The target was a nuclear transport factor 2 family protein from Xanthomonas.

Target sequence: MNEKKDAERLMSELLEFAKKMLAQHGEFHPFGAYLSSSEEIVQVGVEGGSAREKVARIEASFRDLAARGGVRVFGIATNIDLAAGDGRVADAIQVFLEHRDGYCADVFFRYELDEGLTILETSAQQGDRRLFALSH

Starting minibinder sequence: PNYTIEPISADGVTIYPIKPKEKDKPPDADEVIADIRRIIASYPDKDKVRIYVYLVKGNPEADEAYEKIRKEKFKQVRFVIEI

Predicted starting complex, target first:
Amino acid sequence: MNEKKDAERLMSELLEFAKKMLAQHGEFHPFGAYLSSSEEIVQVGVEGGSAREKVARIEASFRDLAARGGVRVFGIATNIDLAAGDGRVADAIQVFLEHRDGYCADVFFRYELDEGLTILETSAQQGDRRLFALSH
Amino acid sequence: PNYTIEPISADGVTIYPIKPKEKDKPPDADEVIADIRRIIASYPDKDKVRIYVYLVKGNPEADEAYEKIRKEKFKQVRFVIEI
């Protein structure tokens, strides 16, 4: 499907950048990207602020871009803590993806950073659309 | 130049962030294009390099520089907007 193909292409770009930041620096800060109608991928970063503040600014910018048109899919990458089944907290890369035509997902890449980056498992769930306006 | 390039290497791929030194001054597009070409030429395997060009949102001179670099259609280039 065109929506899932677009979203997976953008997810791959977000994931690879996050992985490189983790491998090189041991951390990454929230960042976004979008795939335009002209096949261009543009990355968006935020200087300063907390992780929550960075995400809020990215989302506000993306809502503004969505209103102007010309974006096929947005993505936002964040580092989160996930509760493991054994009660421990594990790190994960969360990639939120929202396509203009309806596809929306959160994809999680649990990882360990132990002398190197290892992706342990991947999971996904239905995302909450919040960047593209509803048709009226 | 009015920008920095400090590469980051991991897993055999090198990332070249091209960042303006001053937030309100766009880089000279022709200088950036020349550096991009030099960097890409130094990699026989083009999959081993990625260049991230950081631009300032909302500046007409930055928009013009961005369009000039974008029109070159470098496969290894991604644009980054800092907000």
């Amino acid at each position: 499907m065109n929506e899932k193909k677009d979203a997976e292409r953008l997810m791959s770009e977000l994931l690879e950048f996050a992985k490189k930041m983790l491998a090189q620096h041991g951390e990454f800060h929230p960042f976004g990207a979008y795939l335009s109608s002209s096949e261009e991928i543009v990355q968006v970063g935020v200087e300063g602020g907390s992780a929550r503040e960075k995400v809020a600014r990215i989302e506000a910018s993306f809502r503004d871009l969505a209103a102007r048109g010309g974006v096929r899919v947005f993505g936002i990458a964040t580092n989160i803590d996930l509760a493991a089944g054994d009660g421990r907290v594990a790190d994960a890369i969360q990639v939120f993806l929202e396509h203009r035509d309806g596809y929306c997902a959160d994809v999680f890449f649990r990882y360990e950073l132990d002398e190197g980056l290892t992706i342990l498992e991947t999971s996904a769930q239905q995302g909450d659309r919040r960047l593209f306006a509803l048709s009226h | 130049p009015n920008y920095t390039i400090e590469p980051i290497s991991a897993d055999g791929v090198t990332i070249y962030p091209i960042k303006p030194k001053e937030k309100d001054k766009p880089p000279d597009a022709d200088e950036v294009i020349a550096d991009i070409r030099r960097i890409i030429a130094s990699y026989p395997d083009k999959d081993k390099v990625r260049i991230y060009v950081y631009l300032v949102k909302g500046n007409p001179e930055a928009d013009e520089a961005y369009e000039k670099i974008r029109k070159e259609k470098f496969k290894q280039v991604r644009f980054v907007i800092e907000i």

All structures and effects on binding were estimated by a computer model rather than measured.

## Candidate 1: P17→L

Replacing P17 in the binder's second strand with leucine gave a large predicted gain over the start. Proline had made no stable contact, whereas leucine lightly touched target F17 and M21. Binder I15 also settled against target F17, while binder V13 left target K20. A hydrophobic side chain probably suited this nonpolar patch, and removing proline may have helped the strand. This became the running best.

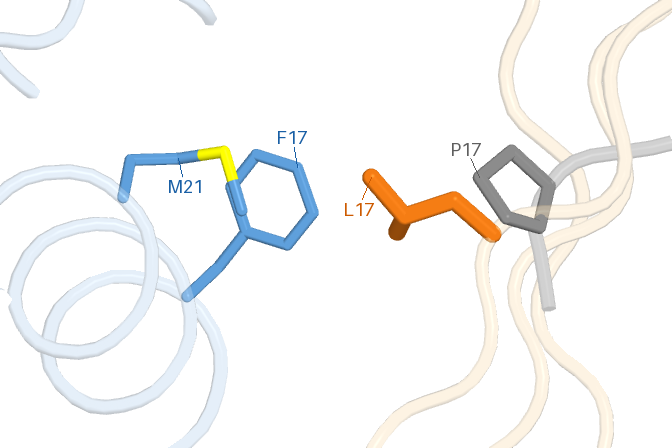
P17→L beside target F17 and M21, with the old side chain gray, the new one orange and target residues blue. Throughout, dashed lines are the polar contacts of just the one model drawn; a bond that most other predictions lack is treated as absent in the text.

## Candidate 2: L17→H

With L17→H at the same binder position, predicted affinity was far lower than for the running best. Leucine had grazed target F17 and M21, but the histidine variant could not be placed reliably on the target. A polar ring may be a poor partner for those nonpolar side chains. Leucine stayed.

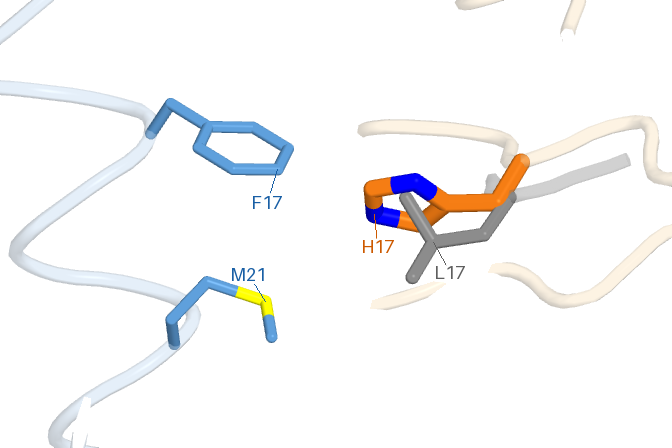
L17→H, shown with target F17 and M21.

## Candidate 3: I8→V

The replacement I8→V, in the binder's first strand, scored below the running best. Isoleucine had rested against target Q24, and valine met both Q24 and K20, so the contacts did not explain the loss. Isoleucine, which is one carbon larger and may bury more surface, was retained.

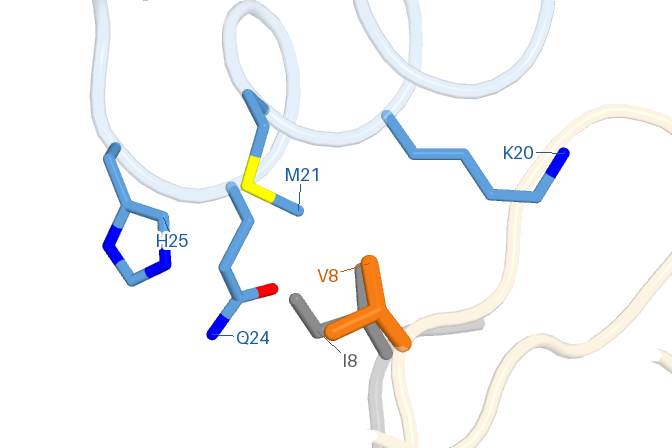
I8→V among target K20, M21, Q24 and H25.

## Candidate 4: E6→K

Reversing a charge in the binder's first strand with E6→K left predicted affinity about the same. Both side chains only brushed target Q24 and H25, suggesting that the sign of the charge mattered little here. The running best kept glutamate.

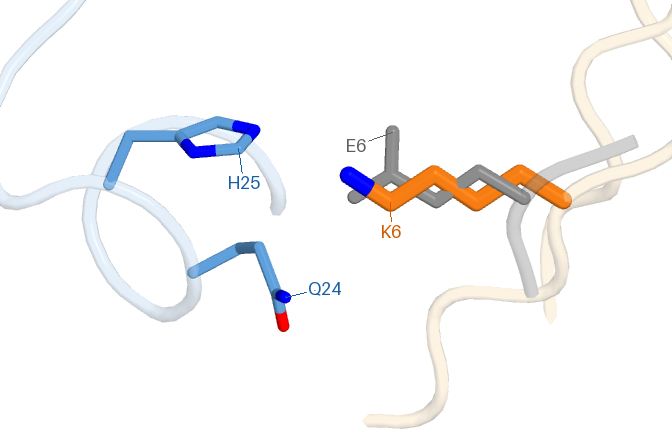
E6→K near target Q24 and H25.

## Candidate 5: E82→I

In the binder's fourth strand, E82→I brought a predicted gain. Glutamate had lain against target G45, and isoleucine reached E47 as well. Removing a negative charge near that acidic residue may have helped, as may isoleucine's preference for strands. The replacement was carried forward, although binder I81 lost its contact with target V42 and binder I83 lost a backbone hydrogen bond with target E47.

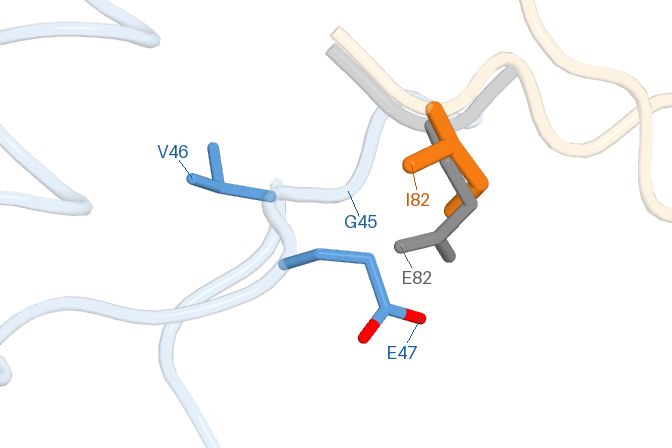
E82→I alongside target G45, V46 and E47.

## Candidate 6: L17→E

L17→E put an acid in the binder's second strand and scored far below the running best. Leucine had been resting on target F17, whereas glutamate found no lasting partner. Binder I15 also lost target F17, and binder A10 lost its backbone hydrogen bond to target K20. The cost of burying a charge beside a nonpolar ring was a likely cause, and the replacement was dropped.

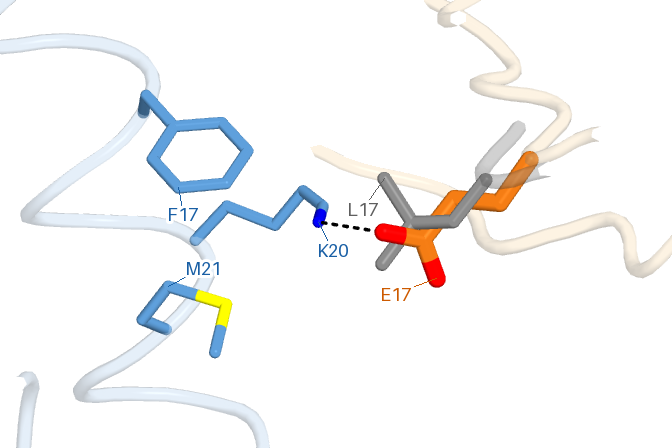
L17→E with target F17, K20 and M21.

## Candidate 7: A10→L

After A10→L in the binder's first strand, predicted affinity was higher. Alanine had contacted only target K20, while leucine spread across K19, K20 and A23 on the target helix. Binder D11 also gained a salt bridge with target K19. Lysine's long hydrocarbon stem can support hydrophobic packing, which probably suited the larger side chain. This became the running best.

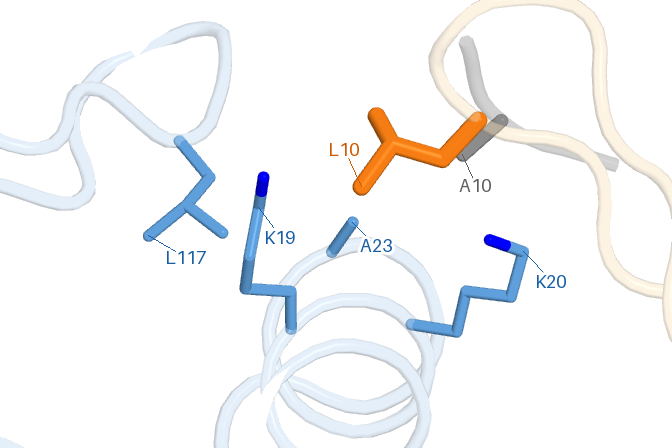
A10→L with target K19, K20, A23 and L117.

## Candidate 8: I83→W

Enlarging the binder's C-terminal residue with I83→W caused a large predicted loss. Isoleucine had nestled against target V44 and V46, with its backbone hydrogen-bonded to G45 and R57. Tryptophan kept V44 and G45 and reached target S61, but gave up V46 and R57. The bulky ring seemed to fit this site poorly, and isoleucine stayed.

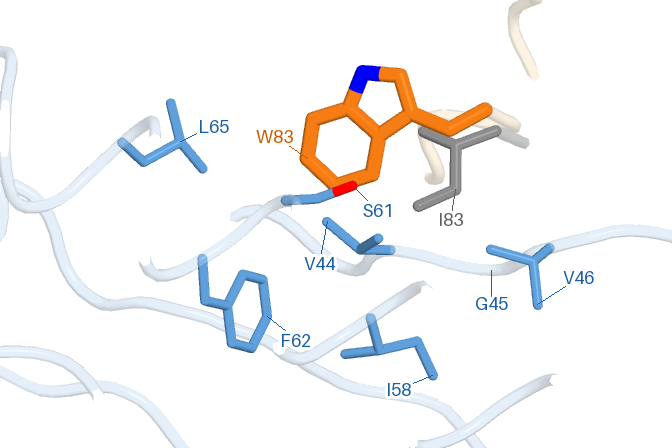
I83→W amid target V44, G45, V46, I58 and S61.

## Candidate 9: D11→Y

D11→Y, in the loop between the binder's first two strands, scored below the running best. Tyrosine traded the salt bridge with target K19 for contact with target A23 and a hydrogen bond to the backbone of target L117. Binder L10, V13 and L17 also lost their respective contacts with target K19, K20 and F17. The new interactions apparently did not repay these losses, and aspartate was kept.

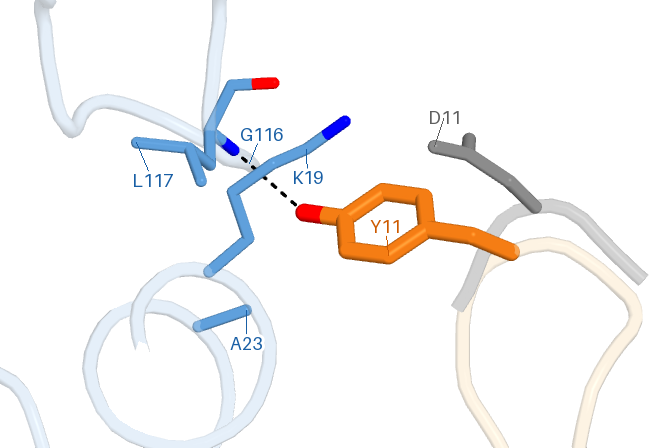
D11→Y near target K19, A23, G116 and L117.

## Candidate 10: L17→Y

When L17→Y placed an aromatic ring in the binder's second strand, predicted affinity was much lower. Tyrosine leaned on target M21 instead of F17. Binder E6 lost a hydrogen bond to target H25, and binder L10 and V13 came away from target K19 and K20, respectively. Tyrosine may have been too large, or too polar at its tip, and it was not adopted.

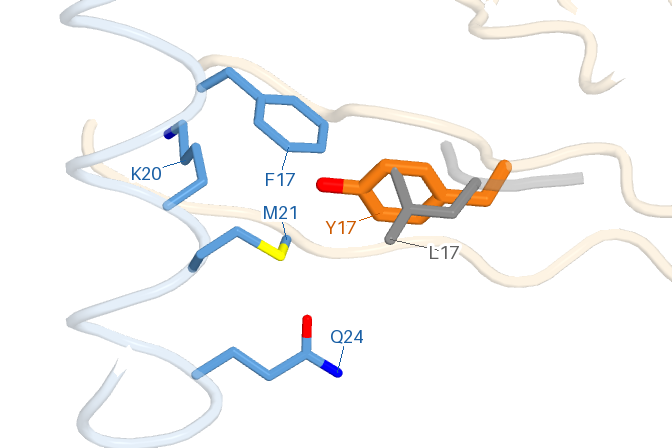
L17→Y with target F17, K20, M21 and Q24.

## Candidate 11: V13→Q

The replacement V13→Q, in the binder's second strand, scored about level with the running best. Valine had sat against target K20, while glutamine skimmed target E16 and K20. Close hydrophobic contact therefore seemed dispensable at this position. The running best was unchanged.

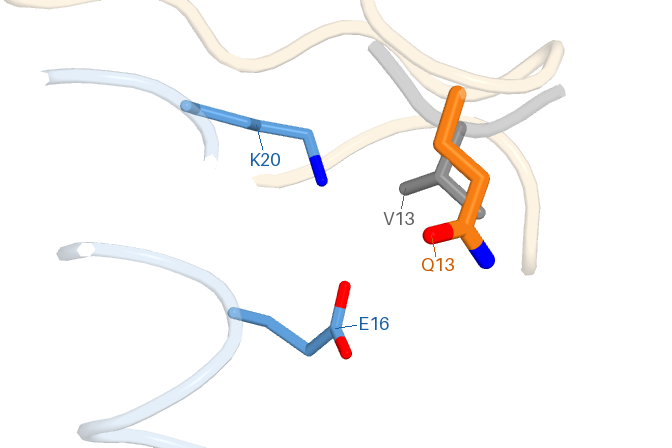
V13→Q beside target E16 and K20.

## Candidate 12: V56→Q

V56→Q, in the binder's third strand, produced a predicted gain. Neither valine nor glutamine made persistent contact with the target, so the contacts offered no explanation. An effect on the binder's own fold was possible but unproven. Glutamine was carried forward in the new running best.

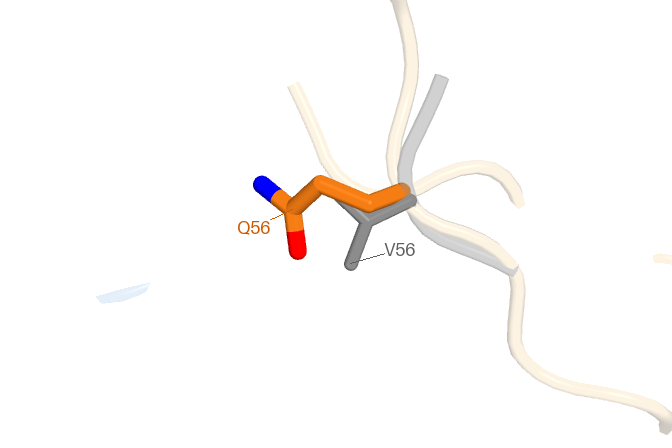
V56→Q, with no target residue close enough to be drawn.

## Candidate 13: I51→V

Shortening another side chain in the binder's third strand with I51→V made little difference to predicted affinity. Neither residue engaged the target steadily. Binder V13 gained a backbone hydrogen bond to target K20 without evident benefit, and isoleucine remained.

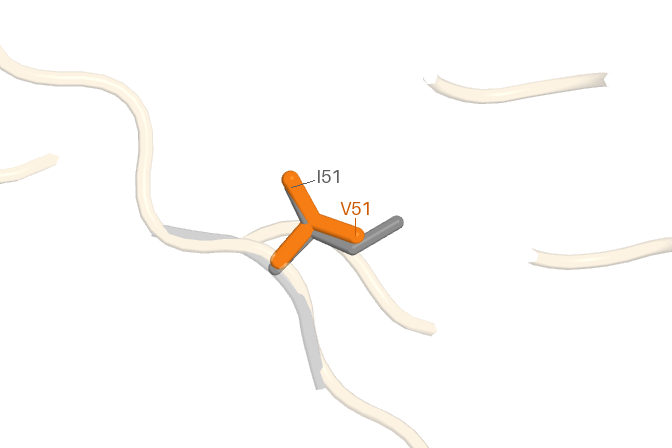
I51→V, with no target residue near enough to appear.

## Candidate 14: R78→H

With R78→H in its fourth strand, the binder scored far below the running best. Arginine had formed a salt bridge with target E13 and lain against target I41. Histidine held neither, and the binder shifted on the target. Binder L10 lost its backbone hydrogen bond to target K20, binder V13 left that lysine, and binder R50 lost its salt bridge with target E16. Shorter and mostly uncharged, histidine probably could not anchor this region. Arginine was retained.

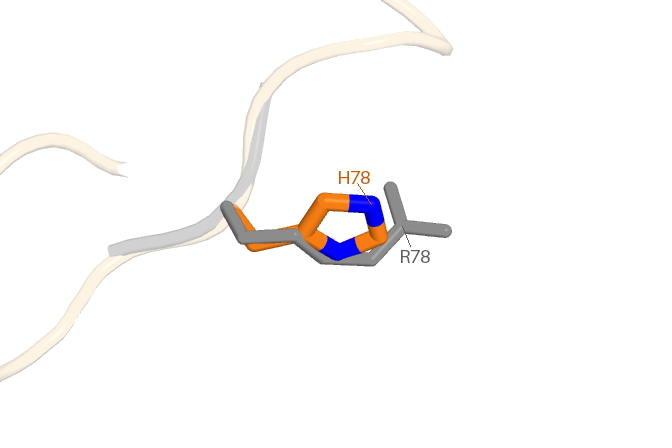
R78→H, with the old binder laid onto the new pose and no target residue close enough to be drawn.

## Candidate 15: L17→N

L17→N, in the binder's second strand, led to a large predicted loss. Asparagine hydrogen-bonded to target K20 in place of leucine's contact with target F17. Binder Y52 gained contact with target K20, but binder L10 lost both its backbone bond to that lysine and its contact with target A23. A polar bond seemed a poor substitute for covering the aromatic ring, and leucine stayed.

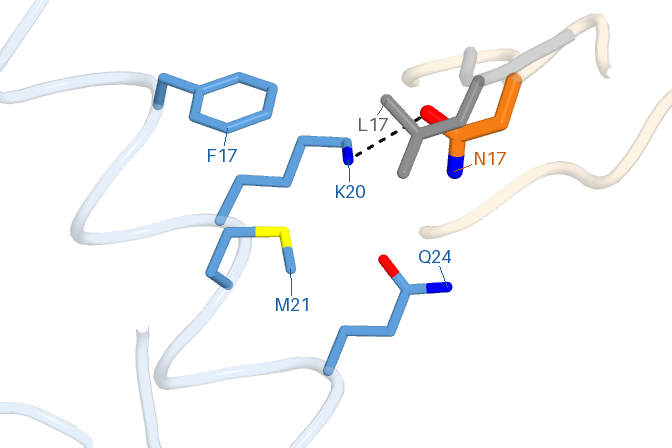
L17→N among target F17, K20, M21 and Q24.

## Candidate 16: I83→S

Following I83→S at the binder's C-terminus, predicted affinity was far lower. Isoleucine had fitted against target V44, V46 and R57, while the serine variant's placement was too uncertain to assign contacts. Serine was probably too small and polar for this site, and it was not kept.

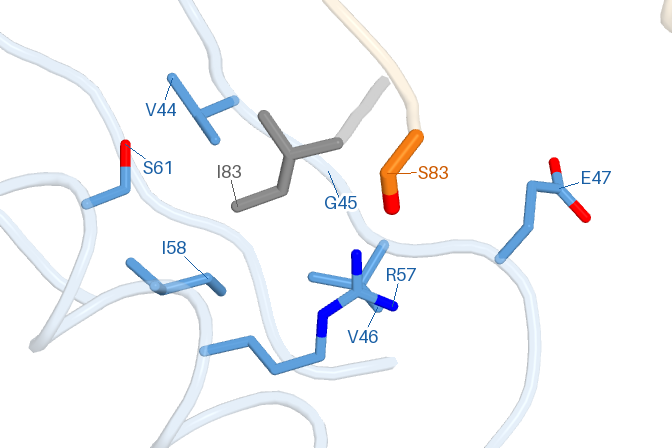
I83→S laid onto the earlier design's pose, with target V44, G45, V46, E47, R57, I58 and S61.

## The overall best and the target's preferences

Candidate 12 was the best overall. It combined P17→L, E82→I, A10→L and V56→Q, and its predicted affinity was far higher than that of the start, with a confidently modelled interface.

Final sequence: PNYTIEPISLDGVTIYLIKPKEKDKPPDADEVIADIRRIIASYPDKDKVRIYVYLQKGNPEADEAYEKIRKEKFKQVRFVIII

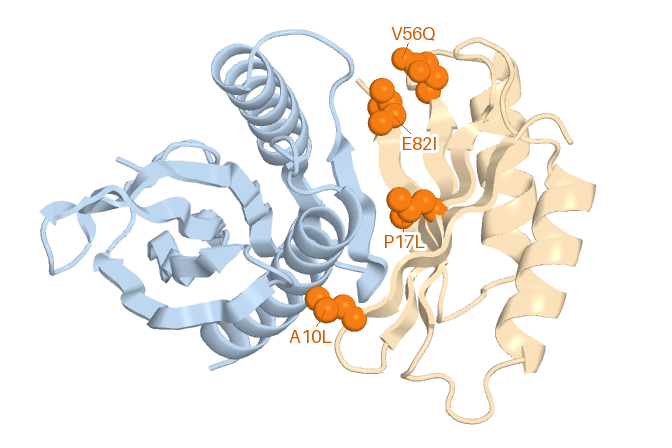
The whole final complex, with the target pale blue, the binder pale orange and side chains that differ from the start as orange spheres.

The predictions favored a binder whose fourth strand and C-terminus paired with target Q43 and G45, through the backbones of binder F79, I81 and I83. Isoleucine was preferred to glutamate at binder position 82, near target E47. Position 83 favored a medium-sized hydrophobic side chain, with both tryptophan and serine to be avoided.

Against the target helix, the predictions favored aliphatic binder residues: L17 and I15 on target F17, L10 across target K19, K20 and A23, and I8 by target Q24. Binder position 17 was demanding, as proline, histidine, glutamate, tyrosine and asparagine all scored far below leucine. Smaller side chains fared worse at positions 8 and 10, whereas positions 6, 13 and 51 tolerated the replacements tried. Glutamine was preferred to valine at position 56 for no clear reason.

The predictions also favored complementary charges, with binder R78 paired to target E13 and binder D11 to target K19; replacements that broke either pair scored lower. Binder R50 bridged target E13 and E16 as well, though it was never varied. The favored design thus joined strand pairing and well-sized hydrophobic side chains with intact salt bridges.